# Substitutions in a minibinder against an ArsR/SmtB family metalloregulator

A phenylalanine near the target's N-terminus is the landmark of this binding site, a largely helical surface where hydrophobic side chains lie among polar ones. The target is an ArsR/SmtB family metalloregulatory transcription factor from Gammaproteobacteria, possibly a single domain of it, and the binder has 73 residues.

Target sequence: MDQINFFKCLADETRFNIMMLVVINNEQCVCDLTEKLALSQPKISRHLALLRTSGMLQDRRQGQWVYYSLNPNLPAWCLEILSTLKNANIQSQNESIFAQINSYCE

Starting binder: GEENFLGIALENLSKIFPGIPEWEEAFIKIAKIVKRETSDPEKLKEAVREALKVLFGPFLSEEEIEEIVEEVQ

Co-folded model of the target and the binder:
């Protein structure tokens, strides 16, 4: 994973919010992401495909459900940065840096 | 210190967005990780610039971003 490409993957509001939800919850299915982010499934799936192809996420299938989690091959520095972003996101009252809507709850 | 300009640039924003200090601290940690992993000064600058755009793009001008990038060195 190239450092510049890593940050470019995160430099989109939807992809940033997907990554935060996956890091916070360890795993997310597509339907949970569409509900939590209030976006269409095609839009979410497009960003998930980019994140998977870039090496940020892996997918697994269980029945007809597709789940996304962090790619286990991510270098340690990627995991350190993602953890740092997660902690700031949880502690920050200003989660609106990317206009977070549903990351508060649930 | 490497965080002084960032703190000054974001001081007024913390009154409106109370989470800014946590994101400033996160950036400082991220910049240290990037510096540890990058030996090429130009790649370090580019990676830090991209990180600032992720975290503070709506709030910082290009001039402010470049001044912070130079302080990380």
């Amino acid at each position: 994973m190239d450092q510049i490409n890593f940050f470019k993957c995160l430099a989109d509001e939807t992809r940033f919010n997907i990554m935060m939800l996956v890091v916070i919850n360890n795993e997310q299915c597509v339907c949970d992401l569409t509900e939590k982010l209030a976006l269409s499934q095609p839009k979410i799936s497009r960003h998930l495909a980019l994140l998977r192809t870039s090496g940020m996420l892996q997918d697994r299938r269980q029945g007809q459900w597709v789940y996304y989690s962090l790619n286990p091959n991510l270098p340690a520095w990627c995991l350190e940065i993602l953890s740092t972003l997660k902690n700031a996101n949880i502690q920050s009252q200003n989660e609106s840096i990317f206009a977070q809507i549903n990351s508060y709850c649930e | 210190g490497e965080e002084n300009f960032l703190g000054i640039a974001l001081e007024n924003l913390s009154k409106i967005f109370p989470g800014i200090p946590e994101w400033e601290e996160a950036f400082i940690k991220i910049a240290k990780i990037v510096k540890r992993e990058t030996s090429d000064p130009e790649k370090l600058k580019e990676a830090v610039r991209e990180a600032l755009k992720v975290l503070f793009g709506p709030f910082l001008s290009e001039e402010e971003i470049e001044e912070i990038v130079e302080e990380v060195q």

Every structure and effect described here is computed, plausible but untested by experiment.

The landmark, target Phe7, is surrounded by binder Ile30 and Val34 from helix 2 and Glu50, Ala51 and Val54 from helix 3. Binder Trp23 lies against target Phe16, Leu85, Ala88, Asn89 and Ile97 and hydrogen-bonds to Ser92, while binder Arg36 forms a salt bridge with target Glu80.

Each mutant is built on and compared with the current lead, the best design so far, beginning with the starting binder. All substitutions are in the binder.

## Glu37Asp

In the model, Glu37Asp may render the binder far less potent at binding the target than the current lead. Both acids rest against target Trp77 from helix 2, so the contacts do not explain the drop. Aspartate is shorter and less suited to helices, which could contribute.

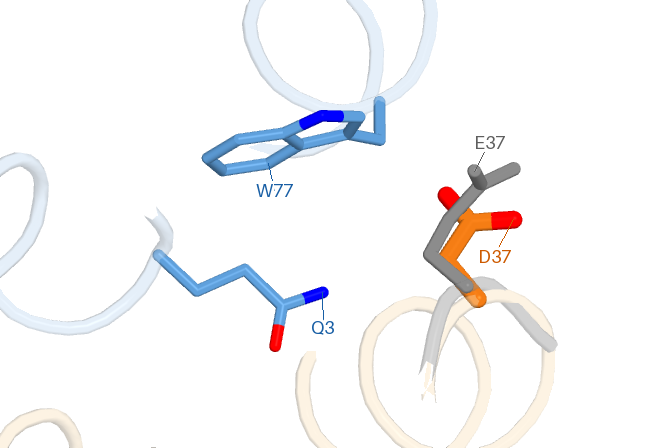
Glu37Asp beside target Gln3 and Trp77, with the old side chain gray, the new one orange and target residues blue. In every panel, a dashed line is a polar contact in that particular model; a bond that most other predictions lack is treated as absent in the text.

## Val54Thr

According to the prediction, the Val54Thr mutant binds worse than the current lead. Valine on helix 3 nestles among target Phe7, Leu10, Ala11 and Phe16, whereas threonine keeps no stable contact. The binder shifts, and its Glu22 leaves target Gln91. Threonine has nearly the same shape but replaces a methyl with a hydroxyl, which this hydrophobic patch probably accommodates poorly.

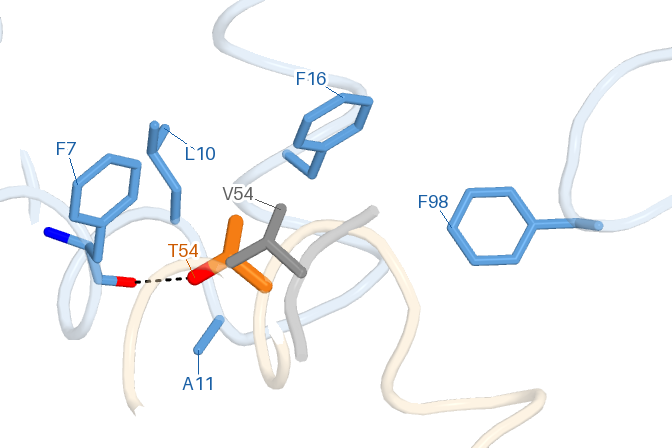
Val54Thr with target Phe7, Leu10, Ala11, Phe16 and Phe98.

## Ile20Phe and Glu37Asp

After Ile20Phe and Glu37Asp, the binder is expected to show roughly the same affinity as the current lead, which stays in place. Position 20 on helix 2 has no lasting target contact in either form, and Asp37 still meets target Trp77. Binder Phe17, Trp23 and Val34 gain contacts with target Ile97, Ser96 and Gln3, respectively. Since Glu37Asp alone fares much worse, Phe20 appears to compensate indirectly.

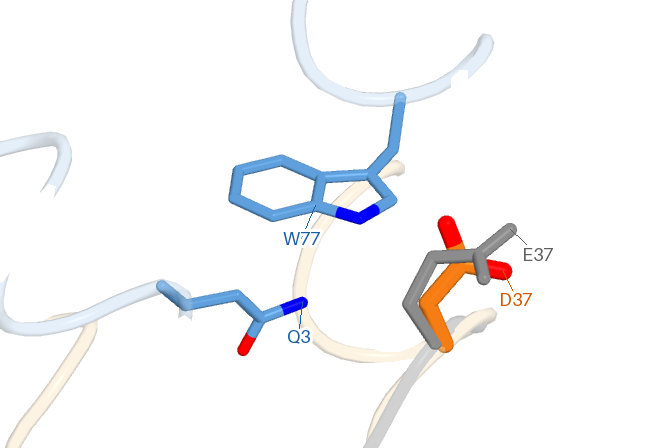
Glu37Asp in the double mutant, with target Gln3 and Trp77.

## Ile33Phe

Ile33Phe may leave the binder much weaker than the current lead in predicted binding. Isoleucine on helix 2 fits against target Trp77, Glu80 and Ile81, but the mutant cannot be placed on the target with confidence. A broad, rigid ring may be too bulky here, although an uncertain structure cannot confirm that.

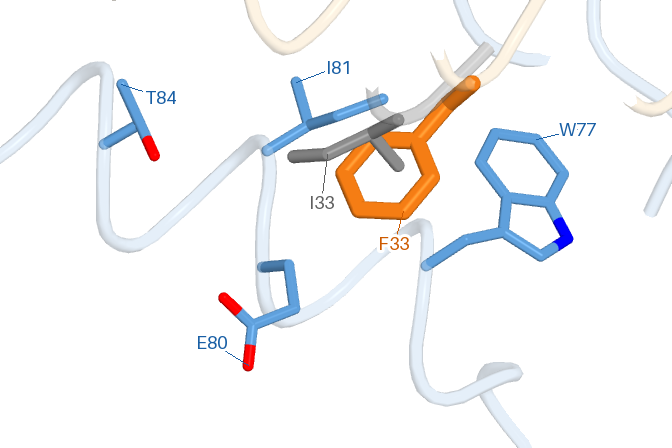
Ile33Phe with target Trp77, Glu80, Ile81 and Thr84.

## Glu46Lys and Ala47Tyr

The Glu46Lys and Ala47Tyr mutant is predicted to bind far worse than the current lead. On helix 3, Glu46 lies against target Ile4, and Ala47 just grazes Gln3, Ile4 and Phe7. Neither replacement holds a contact. The binder moves, separating its Trp23, Glu50 and Val54 from target Ile97, Lys8 and Phe7, respectively. Crowding by tyrosine is plausible, but this mutant cannot apportion the loss.

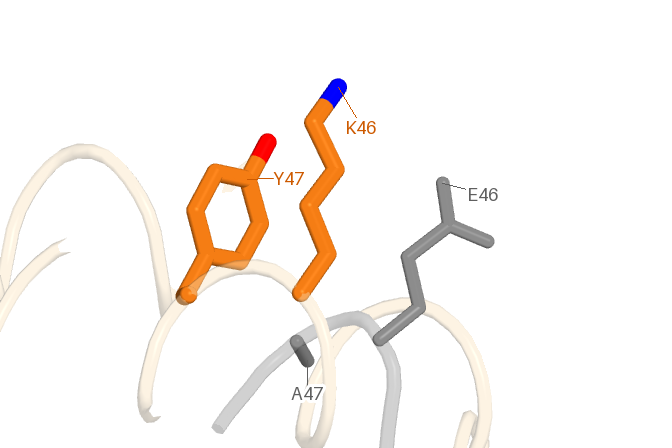
Ala47Tyr and Glu46Lys, with the old binder superimposed on the new pose and no target residue near enough to draw.

## Pro18His

After Pro18His, the binder shows a computed loss in affinity relative to the current lead. This loop position makes no persistent target contact as either residue, yet the binder shifts and its Trp23 loses target Phe16 and Ile97. Proline restricts the backbone, so it may help position the adjoining helix 2.

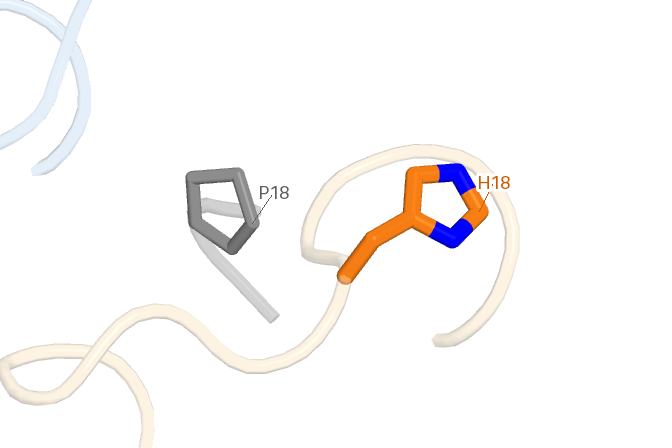
Pro18His, with the old binder overlaid on the new pose and no target residue close enough to show.

## Glu46Lys and Ala51Met

Together, Glu46Lys and Ala51Met may leave predicted potency about equal to that of the current lead, which is retained. Lys46 still touches target Ile4, and Met51, like alanine, meets Phe7. Binder Glu37 gains a backbone hydrogen bond with target Gln3, but Trp23 loses target Phe16 and Asn89, and Glu50 loses Phe7.

Lysine at 46 is tolerated in this company, which casts suspicion on Ala47Tyr in the earlier pair.

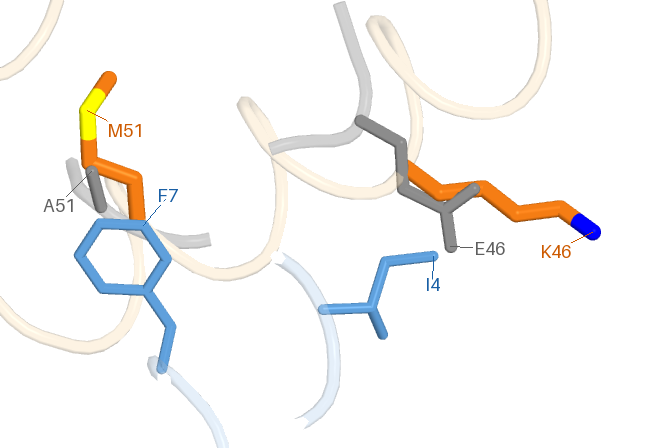
Glu46Lys and Ala51Met with target Ile4 and Phe7.

## Glu46Gln and Glu50Tyr

By the prediction, the Glu46Gln and Glu50Tyr mutant binds much worse than the current lead. Gln46 keeps target Ile4, while Tyr50 keeps Phe7 and Lys8 and also reaches Ile4, so lost contacts are not the explanation. Both substitutions remove negative charge, and doing so beside target Lys8 could be costly, but their effects are not separated.

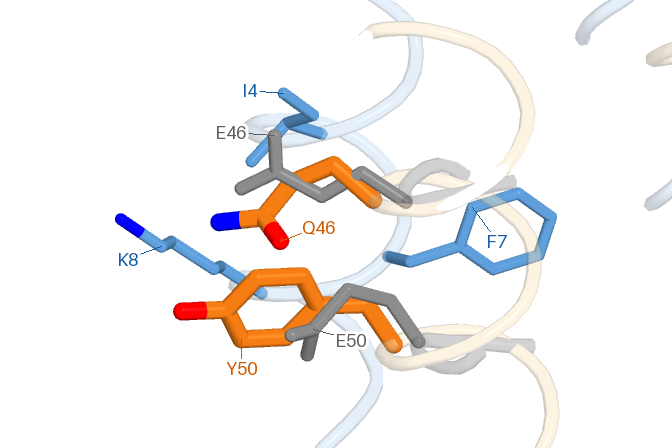
Glu50Tyr and Glu46Gln with target Ile4, Phe7 and Lys8.

## Ile30Leu

After Ile30Leu, the modelled affinity falls far below that of the current lead. Ile30 sits centrally on helix 2, against target Phe7, Ile81, Thr84 and Leu85. With leucine, no reliable binding arrangement emerges. The two residues are isomers that branch at different carbons, suggesting that shape matters here as well as hydrophobicity.

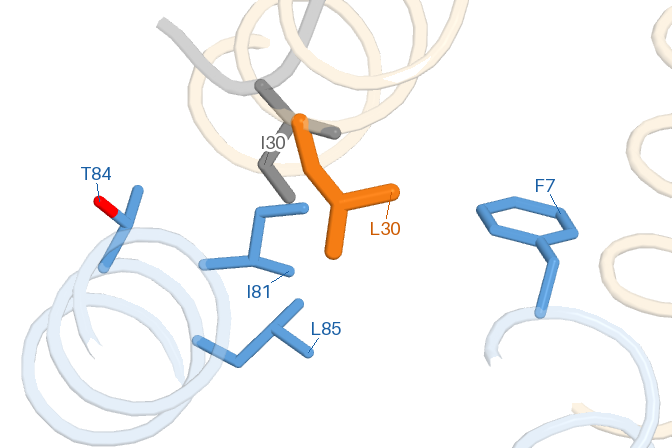
Ile30Leu with target Phe7, Ile81, Thr84 and Leu85.

## Lys43Tyr and Val48Ile

Lys43Tyr with Val48Ile may make the binder more potent than the current lead, according to the model. Lys43 on helix 3 has no stable target contact, whereas tyrosine lies against target Gln3 and Ile4 and hydrogen-bonds to their backbone. Position 48 stays off the interface, and binder Val34 gains target Gln3.

A ring tipped with a hydroxyl suits the start of a helix, where backbone groups often lack partners. Tyr43 is the more visible explanation, though Ile48 may help within the binder. Both are carried forward in the new lead.

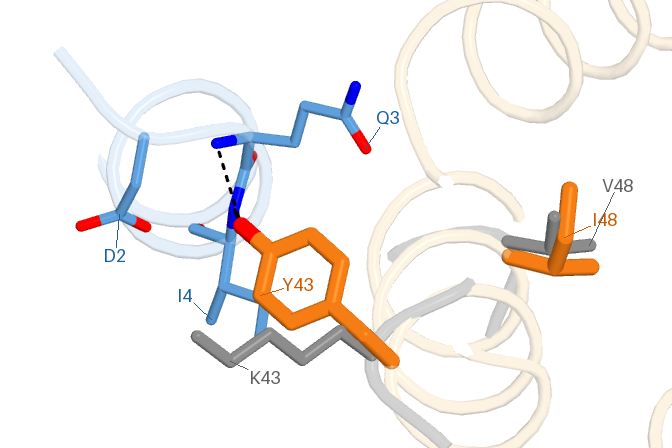
Lys43Tyr and Val48Ile with target Asp2, Gln3 and Ile4.

## Tyr43Lys and Phe56Gly

The prediction has the Tyr43Lys and Phe56Gly mutant binding far worse than the current lead. Restoring lysine removes the packing and hydrogen bonds at target Gln3 and Ile4, and the binder adopts a different pose. Position 56 has no steady hold on the target before or after, but exchanging a large ring for flexible glycine could destabilize helix 3. Either substitution may contribute.

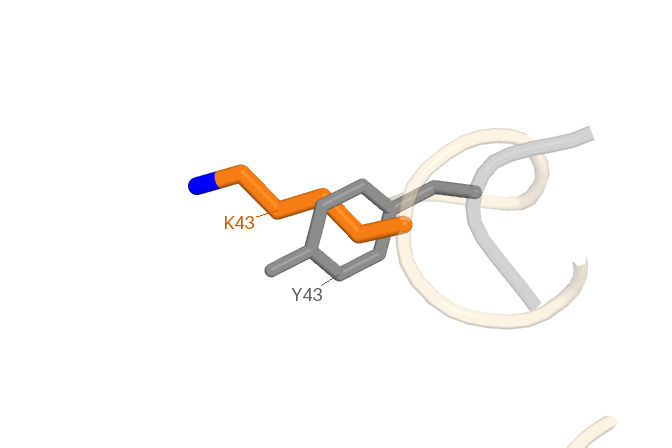
Tyr43Lys, with the old binder superimposed on the new pose and no target residue within drawing range.

## Glu50Lys

After Glu50Lys, a large loss in affinity relative to the current lead is expected. Glutamate lies against target Phe7 and Lys8, while lysine settles on neither. The binder shifts so that its Phe5, Ala9 and Asn12 meet target Ile4, Phe7 and Ala11, respectively, and its Glu22, Val34 and Tyr43 lose interactions. Repulsion from target Lys8 is a reasonable inference, consistent with the earlier mutant that lacked this acid.

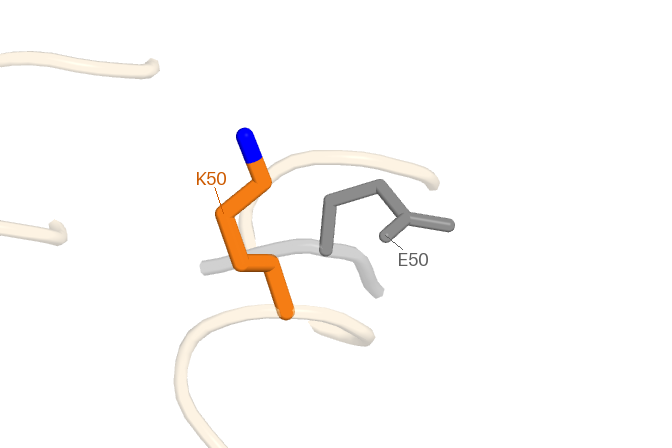
Glu50Lys, with the old binder laid over the new pose and no target residue near enough to draw.

## Leu55Tyr

Leu55Tyr may render the binder far less potent than the current lead in the model. Leucine on helix 3 touches target Leu85, and tyrosine makes no lasting contact. The binder slips, bringing its Phe5, Ala9 and Ile16 onto the target while Val34 and Tyr43 lose target Gln3. The larger, more polar side chain probably fits this hydrophobic spot badly.

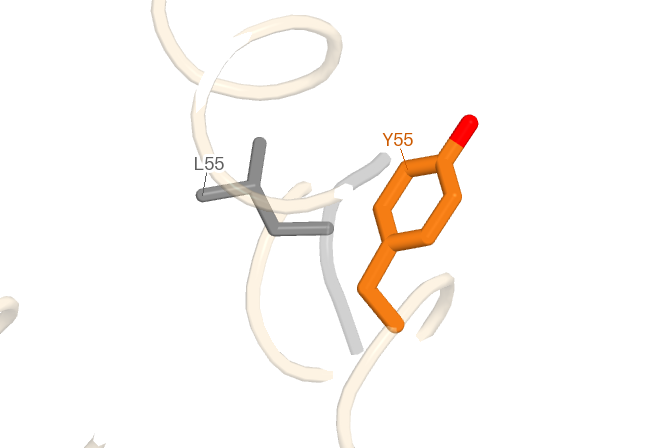
Leu55Tyr, with the old binder overlaid on the new pose and no target residue close enough to appear.

## Ala47Leu and Phe59Lys

According to the prediction, the Ala47Leu and Phe59Lys mutant binds worse than the current lead. Leu47 presses on target Gln3, Ile4 and Phe7, which alanine only skims, but Lys59 gives up phenylalanine's light touch on target Tyr104. Binder Val34 loses target Gln3, and Tyr43 loses its hydrogen bond to that residue's backbone. Leucine may crowd its neighbors, or the missing ring may matter.

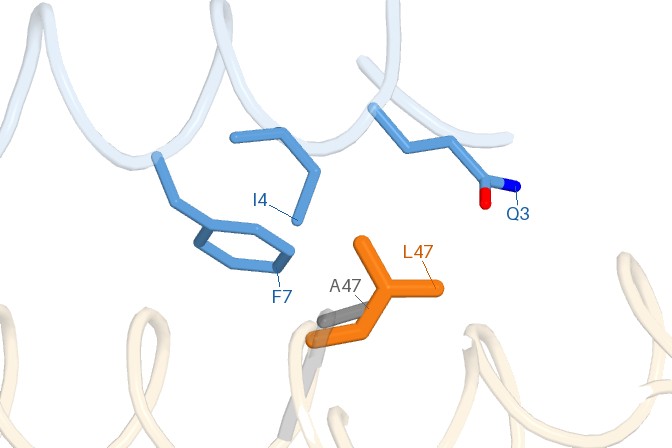
Ala47Leu with target Gln3, Ile4 and Phe7.

## Ala26Val and Tyr43Gln

After Ala26Val and Tyr43Gln, predicted affinity drops below that of the current lead. On helix 2, Ala26 only brushes target Thr84 and Ala88, whereas valine sits firmly against Ala88. Gln43 merely grazes target Ile4, without tyrosine's hydrogen bonds.

Binder Glu37 gains a backbone hydrogen bond with target Gln3, but Glu22 loses target Gln91, and Trp23 loses Asn89 and its hydrogen bond to Ser92. With both regions disturbed, neither substitution can be singled out.

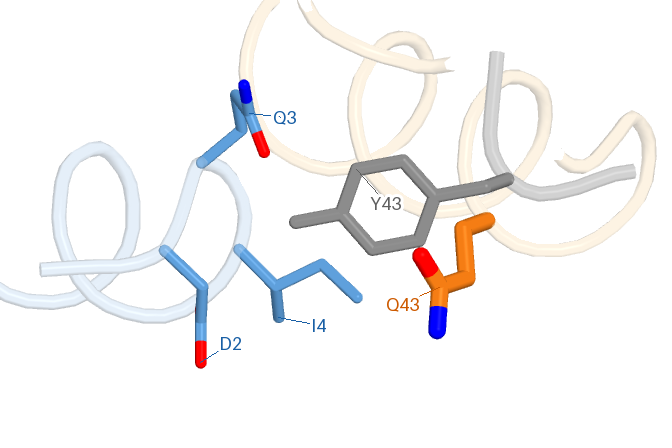
Tyr43Gln with target Asp2, Gln3 and Ile4.

## Glu50Asp

Glu50Asp may make the binder much less potent than the current lead, as modelled. Aspartate keeps the charge but holds neither target Phe7 nor Lys8. The binder again shifts, with its Phe5, Ala9 and Ile16 meeting the target and Val34 and Tyr43 leaving target Gln3. Taken with the lysine and tyrosine mutants, this suggests that position 50 needs both glutamate's charge and its reach.

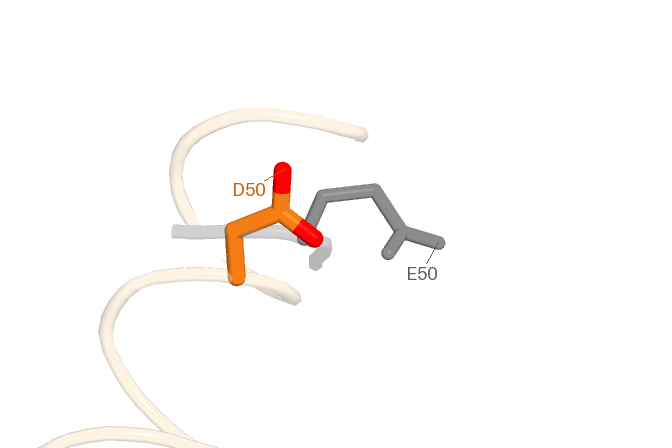
Glu50Asp, with the old binder superimposed on the new pose and no target residue close enough to draw.

## Glu22Val

The Glu22Val mutant is predicted to bind better than the current lead. Glutamate on helix 2 lies against target Gln91 and Ser92, while valine keeps Gln91 and exchanges Ser92 for Ala88. A compact nonpolar side chain probably suits alanine's methyl group better than an acid does. Although binder Val34 loses target Gln3, this mutant becomes the lead.

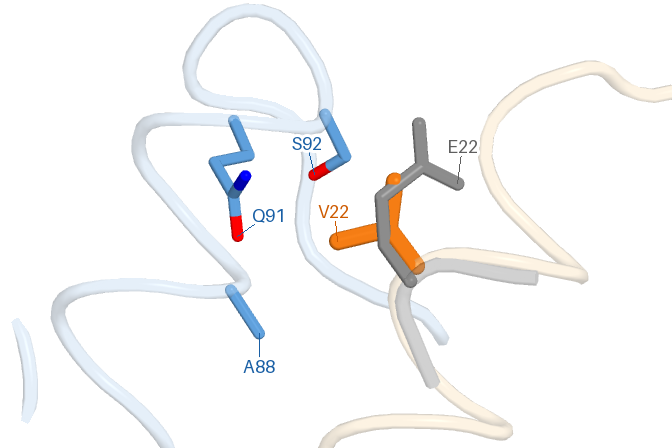
Glu22Val with target Ala88, Gln91 and Ser92.

## The final design

The best design overall carries Glu22Val, Lys43Tyr and Val48Ile. It is predicted to bind better than the starting binder, with a confidently modelled interface.

Final binder: GEENFLGIALENLSKIFPGIPVWEEAFIKIAKIVKRETSDPEYLKEAIREALKVLFGPFLSEEEIEEIVEEVQ

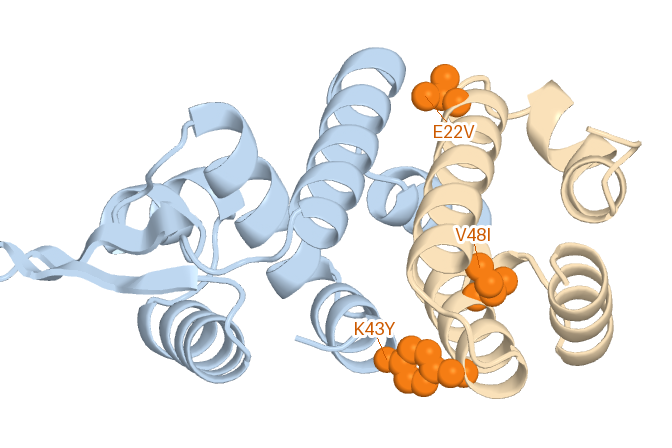
The final complex, with the target pale blue, the binder pale orange and side chains that differ from the start as orange spheres.

## What this target wants from a binder

The predictions favor closely fitted aliphatic side chains at the center: binder Ile30 and Val54 around target Phe7, Ile33 against target Trp77 and Ile81, and Leu55. Binder Glu50 is preferred beside target Phe7 and Lys8, and Glu37 beside Trp77. Binder Trp23's broad packing and Arg36's salt bridge to target Glu80 persist, though neither position is varied.

At the edges, the predictions favor a small hydrophobe at binder position 22, against target Ala88. They also favor Tyr43, introduced alongside Ile48, which in the final design hydrogen-bonds to target Asp2 and the backbone of Gln3 and Ile4. Binder Leu13, Pro58 and Phe59 cover the target's C-terminal patch of Ile97, Ile101 and Tyr104.

The predictions disfavor aromatic rings at binder positions 33 and 55, altered branching at 30, a hydroxyl at 54, a shorter or oppositely charged residue at 50, and histidine in place of Pro18. Enlarging Ala47 looks risky too, though it is only tested in pairs.